# Side-chain requirements for an antibody against a PqqD family protein

A helical aspartate, with a run of hydrophobic residues just after it, distinguishes the site examined here on the PqqD family protein of Algihabitans albus. The binder is an antibody Fv. All structures and binding outcomes below are computed, and none is measured.

Target sequence: MKGRPRYVRNPEVVLTTVGGQFVLVLEAGARSYSLDPIASGIWRLLETPACSAEIFEALADAFPDEPPDQIAEDSAAVLGDLMAAGLVREA

Starting Fv: VH: EVQLVESGGGLVQPGGSLRLSCAASGFSSRYKITHWVRQAPGKGLEWVASIYLDDGSTSYADSVKGRFTISADTSKNTAYLQMNSLRAEDTAVYYCARSRKSDIVPNYYFDYWGQGTLVTVSS VL: DIQMTQSPSSLSASVGDRVTITCRASQSISYGLAWYQQKPGKAPKLLIYSYFMLKSGVPSRFSGSRSGTDFTLTISSLQPEDFATYYCQQGYSYPLTFGQGTKVEIK

The two are predicted to dock like this:
Amino acid sequence: MKGRPRYVRNPEVVLTTVGGQFVLVLEAGARSYSLDPIASGIWRLLETPACSAEIFEALADAFPDEPPDQIAEDSAAVLGDLMAAGLVREA
Amino acid sequence: EVQLVESGGGLVQPGGSLRLSCAASGFSSRYKITHWVRQAPGKGLEWVASIYLDDGSTSYADSVKGRFTISADTSKNTAYLQMNSLRAEDTAVYYCARSRKSDIVPNYYFDYWGQGTLVTVSS
Amino acid sequence: DIQMTQSPSSLSASVGDRVTITCRASQSISYGLAWYQQKPGKAPKLLIYSYFMLKSGVPSRFSGSRSGTDFTLTISSLQPEDFATYYCQQGYSYPLTFGQGTKVEIK
Repeated sequence: MKGRPRYVRNPEVVLTTVGGQFVLVLEAGARSYSLDPIASGIWRLLETPACSAEIFEALADAFPDEPPDQIAEDSAAVLGDLMAAGLVREA
Repeated sequence: EVQLVESGGGLVQPGGSLRLSCAASGFSSRYKITHWVRQAPGKGLEWVASIYLDDGSTSYADSVKGRFTISADTSKNTAYLQMNSLRAEDTAVYYCARSRKSDIVPNYYFDYWGQGTLVTVSS
Repeated sequence: DIQMTQSPSSLSASVGDRVTITCRASQSISYGLAWYQQKPGKAPKLLIYSYFMLKSGVPSRFSGSRSGTDFTLTISSLQPEDFATYYCQQGYSYPLTFGQGTKVEIK
């Protein structure tokens, strides 16, 4: 079971697109967050619940010019930030 | 492979000055903040100063404001701590550290640390 | 300024014990809590960031949790290499501040 928590989108978050960039909106617009490419990738992957290993593997595939260890560390940090903002939760 | 190497520590009299250097290599562009953190002998850790490499903005602990200046030369991948008007209580091992900048939430932590350089302020 | 109050200041435990160290923030710091391990003569090493995220290469016996402004570092089964001093640190706002440390001794 360890290394297996699954993450989900907060269902109260509304996705919009501004200038081709994902923007997450919470509390009827009181909070909004523009997502960079890693954060956008995580958000897309969480269309269905996923564990961190699935997320990191998919992002490594999406950024093949980056070292996999660096993508994993950056993705973990961004996932933590999304959780801190209340945009993503453990299932 | 990331690396931080401090230099410039030594023995100095009260009221004196020292300049510390922190040479960095191997960091991705996401590691945009350099810090100095110090540890007095037998004591805990104390944050001293930070600089954002993007825009040069700085923050200082109250204990060093007006006496210490953090700066960076990005062309040399090196940060500096200019320490003036040194006091006995500034005696410590000085670590440089690097952290990433979050664009989503304020969340500053020290991902990587150098080995430290000792500053002794004594008569 | 946000004060970080860490307890206990020291503890002794046997190999295999479950160890917990607590850190209380004087006000809300959201997810902005990190834990470091420091061995004598060495620089601190990041263990956990965002209160629960394990840094790459850190053994899975380390974990972190939060209840309000109370944060806990847990070592599920203490190993001989885990004797060290542990620090919490808030990174929510400047000035960045540390707890005073907890020395863990193996018996």

Binder residues are marked VH or VL and numbered sequentially along each chain, not by an antibody scheme. Unmarked residues belong to the target.

Initially, that aspartate, D81, forms a salt bridge with VH R100 and a hydrogen bond with VH S102, both in CDR-H3. CDR-H1 meets D36 and D74, while VL lies along the helix from E73 to A84. Each step makes one replacement in the reference, the best design so far.

## 1. VH S28N

VH S28, in CDR-H1, only grazes Q70. In the model, asparagine here appears to boost binding, and the variant becomes the reference. The longer amide side chain hydrogen-bonds to D74, a likely source of the gain. Nearby, VH R30 adds a salt bridge with E66 and VH Y31 settles against D74.

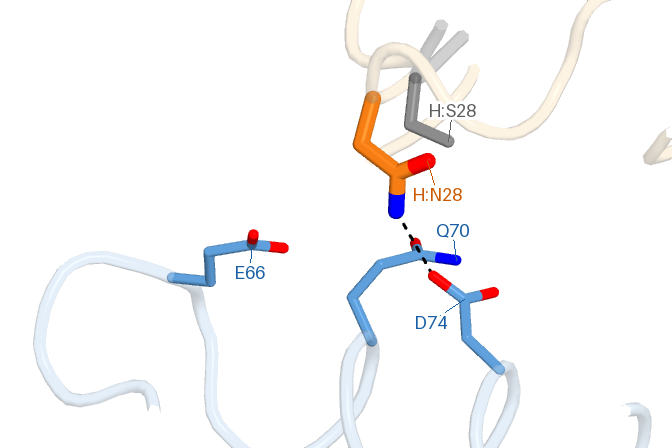
VH S28N, with the old side chain in gray, the new one in orange, and target residues E66, Q70 and D74 in blue. Dashes in these pictures mark polar contacts in a single prediction; the discussion ignores those that don't recur across predictions.

## 2. VH I104V

VH I104, in CDR-H3, rests against Y33, D81 and L82. The valine variant is predicted to bind less tightly than the reference and is set aside. One carbon smaller, valine no longer reaches L82, and neighboring VH V105 loses its packing on D81, A84 and A85. Underfilling this site probably loosens the loop.

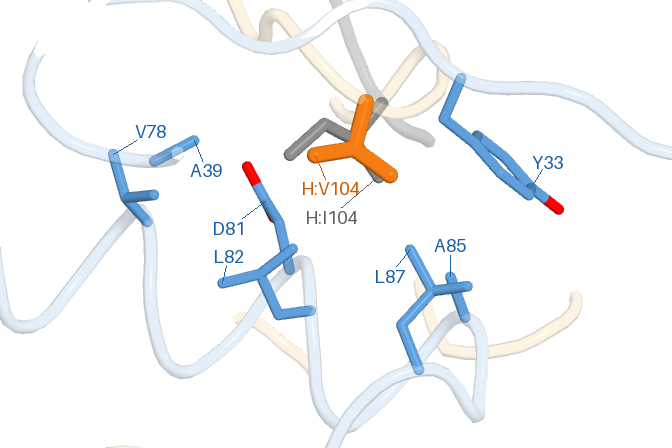
VH I104V with target Y33, D81, L82 and A85.

## 3. VL M53F

Phenylalanine replaces VL M53, a CDR-L2 residue lying against G80. The predicted effect on binding is a loss, so methionine stays. The ring touches G80 and M83, but VL F52 loses M83 and VL Y49 loses its hydrogen bond to the A77 backbone. The rigid ring seems to gain contact at its neighbors' expense.

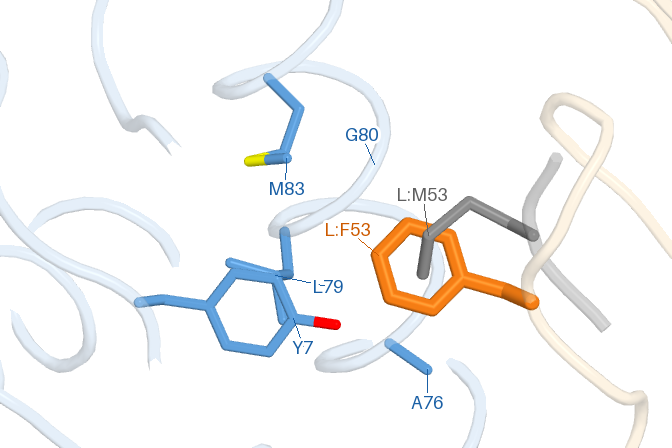
VL M53F with target A76, G80 and M83.

## 4. VH I104L

VH I104, in contact with Y33, D81 and L82, now becomes its isomer leucine. By the calculation, this appears to strengthen binding, and it joins VH S28N in the reference.

Leucine keeps the same partners, so the contacts alone do not explain the gain. Branching farther from the backbone may fit better while preserving the reach that valine lacks. Elsewhere, VL M53 moves from G80 to A76, and VH D103 approaches the like-charged D36.

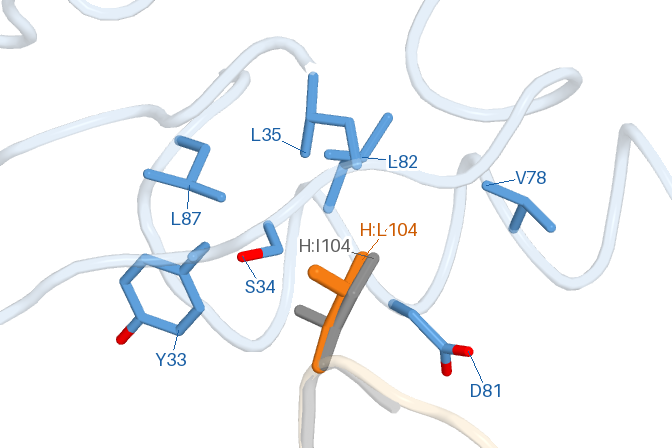
VH I104L with target Y33, V78, D81 and L82.

## 5. VH P106D

VH P106, in CDR-H3, has no stable contact with the target. The aspartate variant is expected to bind about as tightly as the reference and is not kept. Aspartate also finds no partner, which may explain the tolerance, although VH Y31 stops packing against D74.

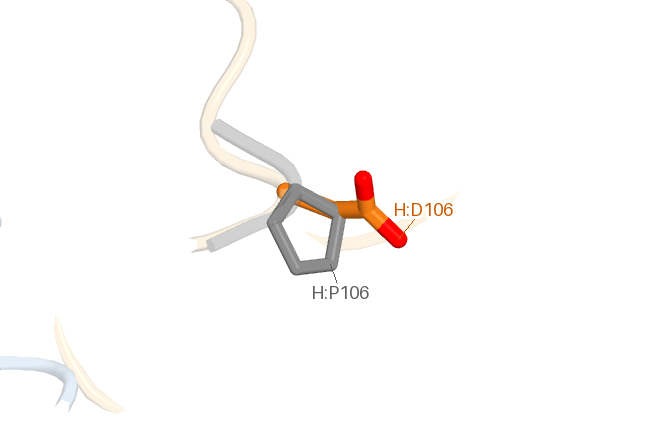
VH P106D, with no target residue near enough to draw.

## 6. VL S56H

Histidine replaces VL S56, which brushes E73 from CDR-L2. The computed result is essentially no change in binding, and serine stays. The new residue hydrogen-bonds to E73 through its backbone, so the ring itself probably adds little.

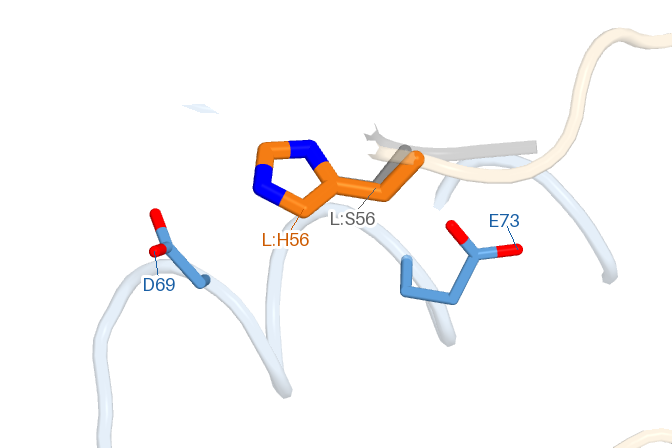
VL S56H with target D69 and E73.

## 7. VH S29F

VH S29 lies in CDR-H1 without a lasting target contact. In the model, phenylalanine appears to compromise binding severely and is rejected. The ring finds no partner, but the pose shifts. VH N28 loses D74 and VH R30 loses its packing on I38 and D74, while new contacts, including a salt bridge from VH K32 to D74, fail to compensate. The loop may need a small residue here to hold its shape.

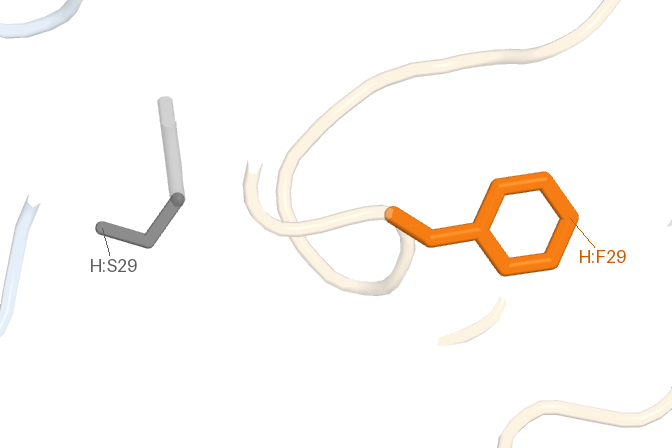
VH S29F, with the old binder laid onto the new pose and no target residue near enough to draw.

## 8. VH T58S

VH T58, in CDR-H2, does not engage the target. The serine variant is predicted to bind about as well as the reference, which stands. Serine makes no contact either, so the missing methyl group presumably matters little.

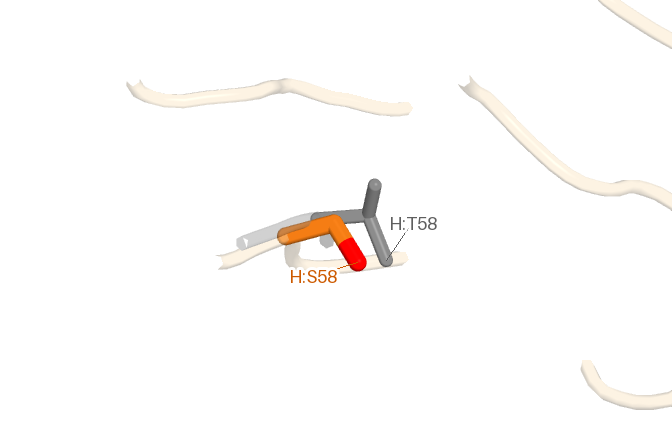
VH T58S, with no target residue in drawing range.

## 9. VH Y31D

Aspartate replaces VH Y31, a CDR-H1 residue that hydrogen-bonds to Q70 and D74 and packs against the latter. The predicted effect is a large loss of binding, and tyrosine stays. Aspartate keeps none of these contacts, VH N28 loses D74, and VH R30 leaves I38. A short carboxylate probably lacks the reach and is repelled by this acidic surface.

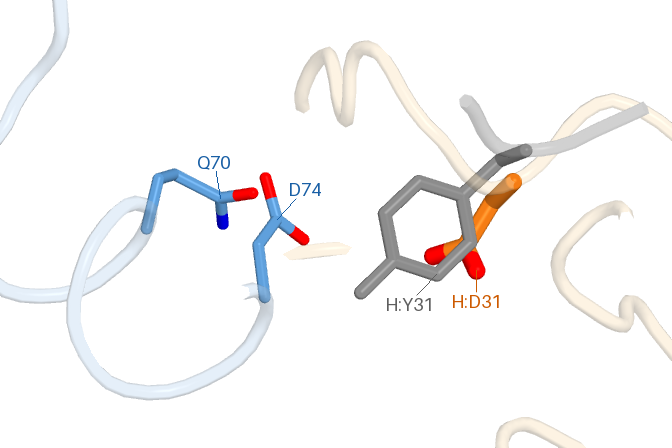
VH Y31D with target Q70 and D74.

## 10. VH D103Y

VH D103, in CDR-H3, sits close to the negative charge of D36. By the calculation, tyrosine appears to weaken binding greatly and is discarded. The variant cannot be placed reliably on the target, so no contacts explain the result. Removing a repulsion might seem helpful, but the ring may be too bulky, or aspartate may support the loop's conformation.

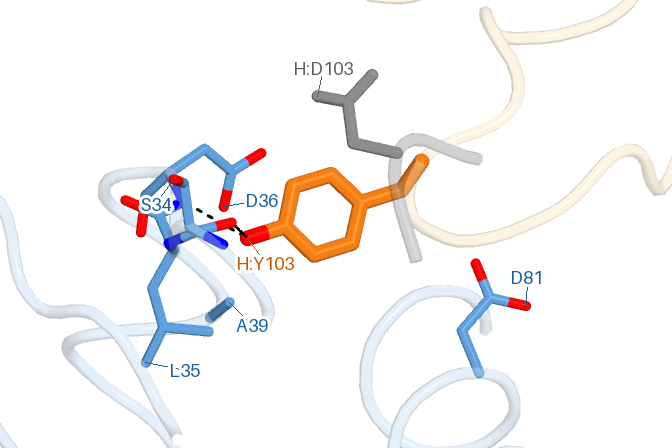
VH D103Y with target S34, L35, D36 and D81.

## 11. VH Y31R

Arginine now replaces VH Y31, the partner of Q70 and D74. This variant is expected to bind far less tightly than the reference and is dropped. In a shifted pose, the arginine pairs with D36, and VH R98 and VH R100 pair with E73. However, VH N28 loses its bond to D74 and VH R30 loses its packing. Since either charge fares badly, tyrosine's shape and hydrogen bonding probably matter more than added salt bridges.

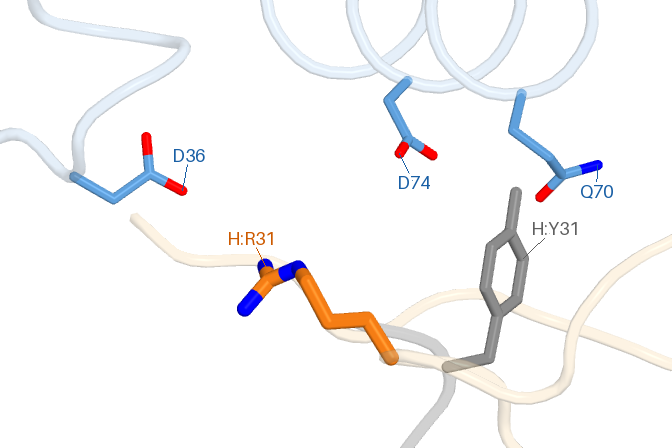
VH Y31R with target D36, Q70 and D74.

## 12. VH V105A

Alanine replaces VH V105, which covers D81, A84 and A85 from CDR-H3. The computed result is a large loss of binding, so valine remains. Alanine holds no stable contact, and VH Y31 loses its packing on D74. The target's small alanines likely leave a shallow surface that a lone methyl group cannot reach.

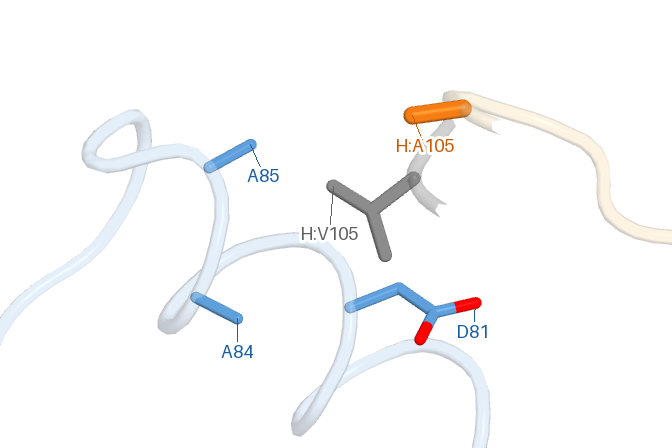
VH V105A with target D81, A84 and A85.

## 13. VH K101Q

VH K101 lies between CDR-H3 residues that engage D81 but has no steady partner itself. In the model, glutamine appears neutral for binding and is not carried forward. It also makes no contact, suggesting that this positive charge contributes little despite the acidic site.

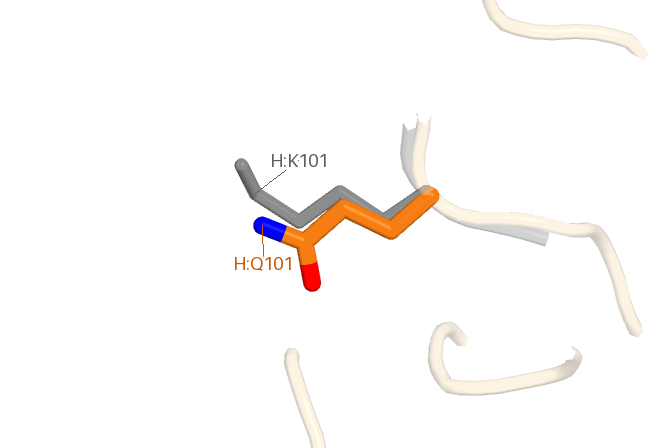
VH K101Q, with no target residue close enough to show.

## 14. VH Y109F

VH Y109, in CDR-H3, touches A77 only lightly. The phenylalanine variant is predicted to bind about as tightly as the reference, which is retained. The marginal contact disappears with the hydroxyl, and neither seems important.

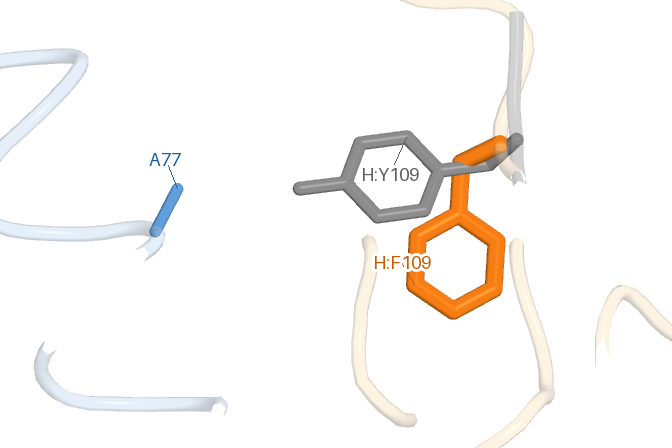
VH Y109F with target A77.

## 15. VH Y112D

Aspartate replaces VH Y112, which skims Q70 and E73 from the end of CDR-H3. The predicted effect on binding is a loss, and tyrosine stays. Aspartate has no stable contact, VH Y31 loses its hydrogen bonds, and VH N28 switches from D74 to Q70. A negative charge near E73 may unsettle the adjoining CDR-H1 network.

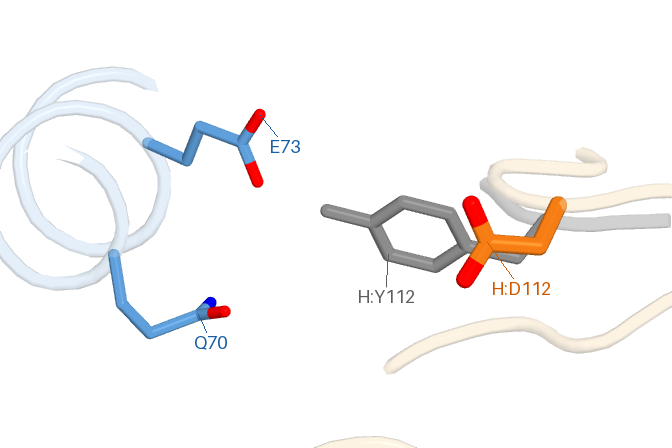
VH Y112D with target Q70 and E73.

## 16. VL Y49F

The framework residue VL Y49 lies against A77 and hydrogen-bonds to its backbone. By the calculation, phenylalanine appears to leave binding about the same and is not adopted. The bond is gone, but the ring covers A76 and A77, and VH N107 gains a hydrogen bond to D81. The hydroxyl seems dispensable, or its loss is offset.

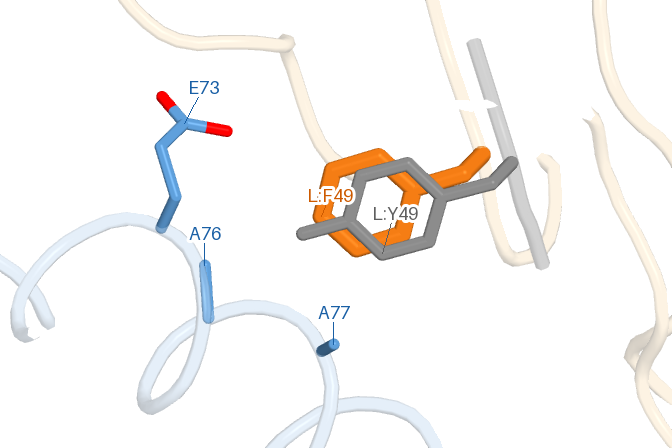
VL Y49F with target E73, A76 and A77.

## 17. VL Y31V

VL Y31, in CDR-L1, spans M83 and A84. The valine variant is expected to bind less tightly than the reference and is set aside. Valine retains only A84, and VH Y31 loses its bond to Q70. The smaller side chain probably gives up useful hydrophobic contact with M83.

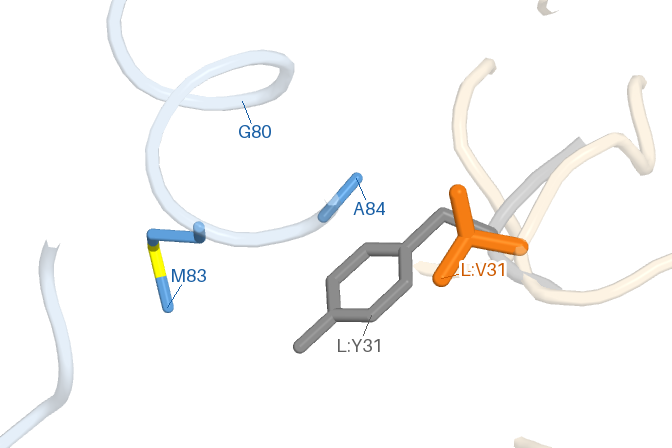
VL Y31V with target G80, M83 and A84.

## 18. VH L104T

Threonine replaces VH L104, which packs against Y33, D81 and L82. The computed result is a large loss of binding, so leucine remains. No reliable pose emerges, leaving the contacts unknown. Threonine is short and β-branched like valine, and its hydroxyl probably suits this largely hydrophobic site even less.

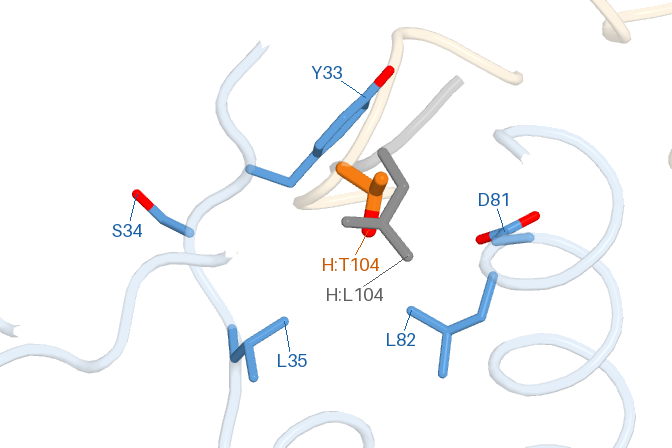
VH L104T with target Y33, L35, D81 and L82.

## The resulting design and the target's preferences

The best design is VH S28N/I104L, from steps 1 and 4. It is predicted to bind far better than the starting Fv, with moderate confidence in the modelled interface.

Final Fv: VH: EVQLVESGGGLVQPGGSLRLSCAASGFNSRYKITHWVRQAPGKGLEWVASIYLDDGSTSYADSVKGRFTISADTSKNTAYLQMNSLRAEDTAVYYCARSRKSDLVPNYYFDYWGQGTLVTVSS VL: DIQMTQSPSSLSASVGDRVTITCRASQSISYGLAWYQQKPGKAPKLLIYSYFMLKSGVPSRFSGSRSGTDFTLTISSLQPEDFATYYCQQGYSYPLTFGQGTKVEIK

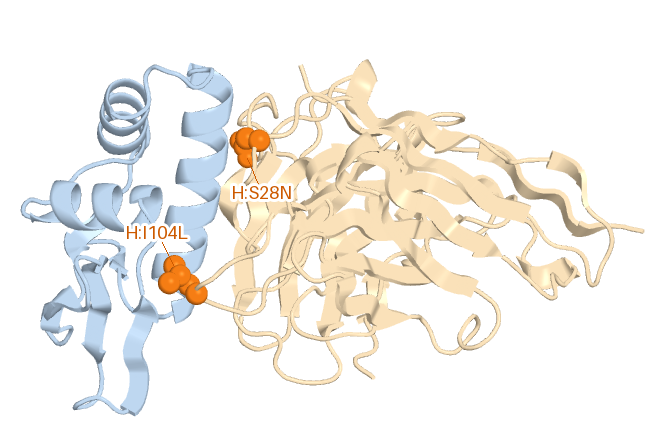
The whole final complex, with the target in pale blue, the binder in pale orange, and the side chains that differ from the start as orange spheres.

Around D81, the predictions favor hydrophobic side chains with enough reach: leucine at VH 104 against Y33 and L82, valine at VH 105 over A84 and A85, and tyrosine at VL 31 against M83. Around Q70 and D74, they favor neutral hydrogen-bonding residues, namely asparagine at VH 28 and tyrosine at VH 31. Salt bridges from VH R30, VH R100 and VL K55 complete the interface, although no step tests them directly. Either tyrosine or phenylalanine serves at VL 49, and the replacements tried at VH 58, 101, 106 and 109 and at VL 56 make little difference.

The predictions disfavor shorter side chains at VH 104, VH 105 and VL 31, either charge at VH 31, and aspartate at VH 112. They also argue against aromatic bulk at VH 29, VH 103 and VL 53, even where a ring would add a contact or remove an apparent repulsion.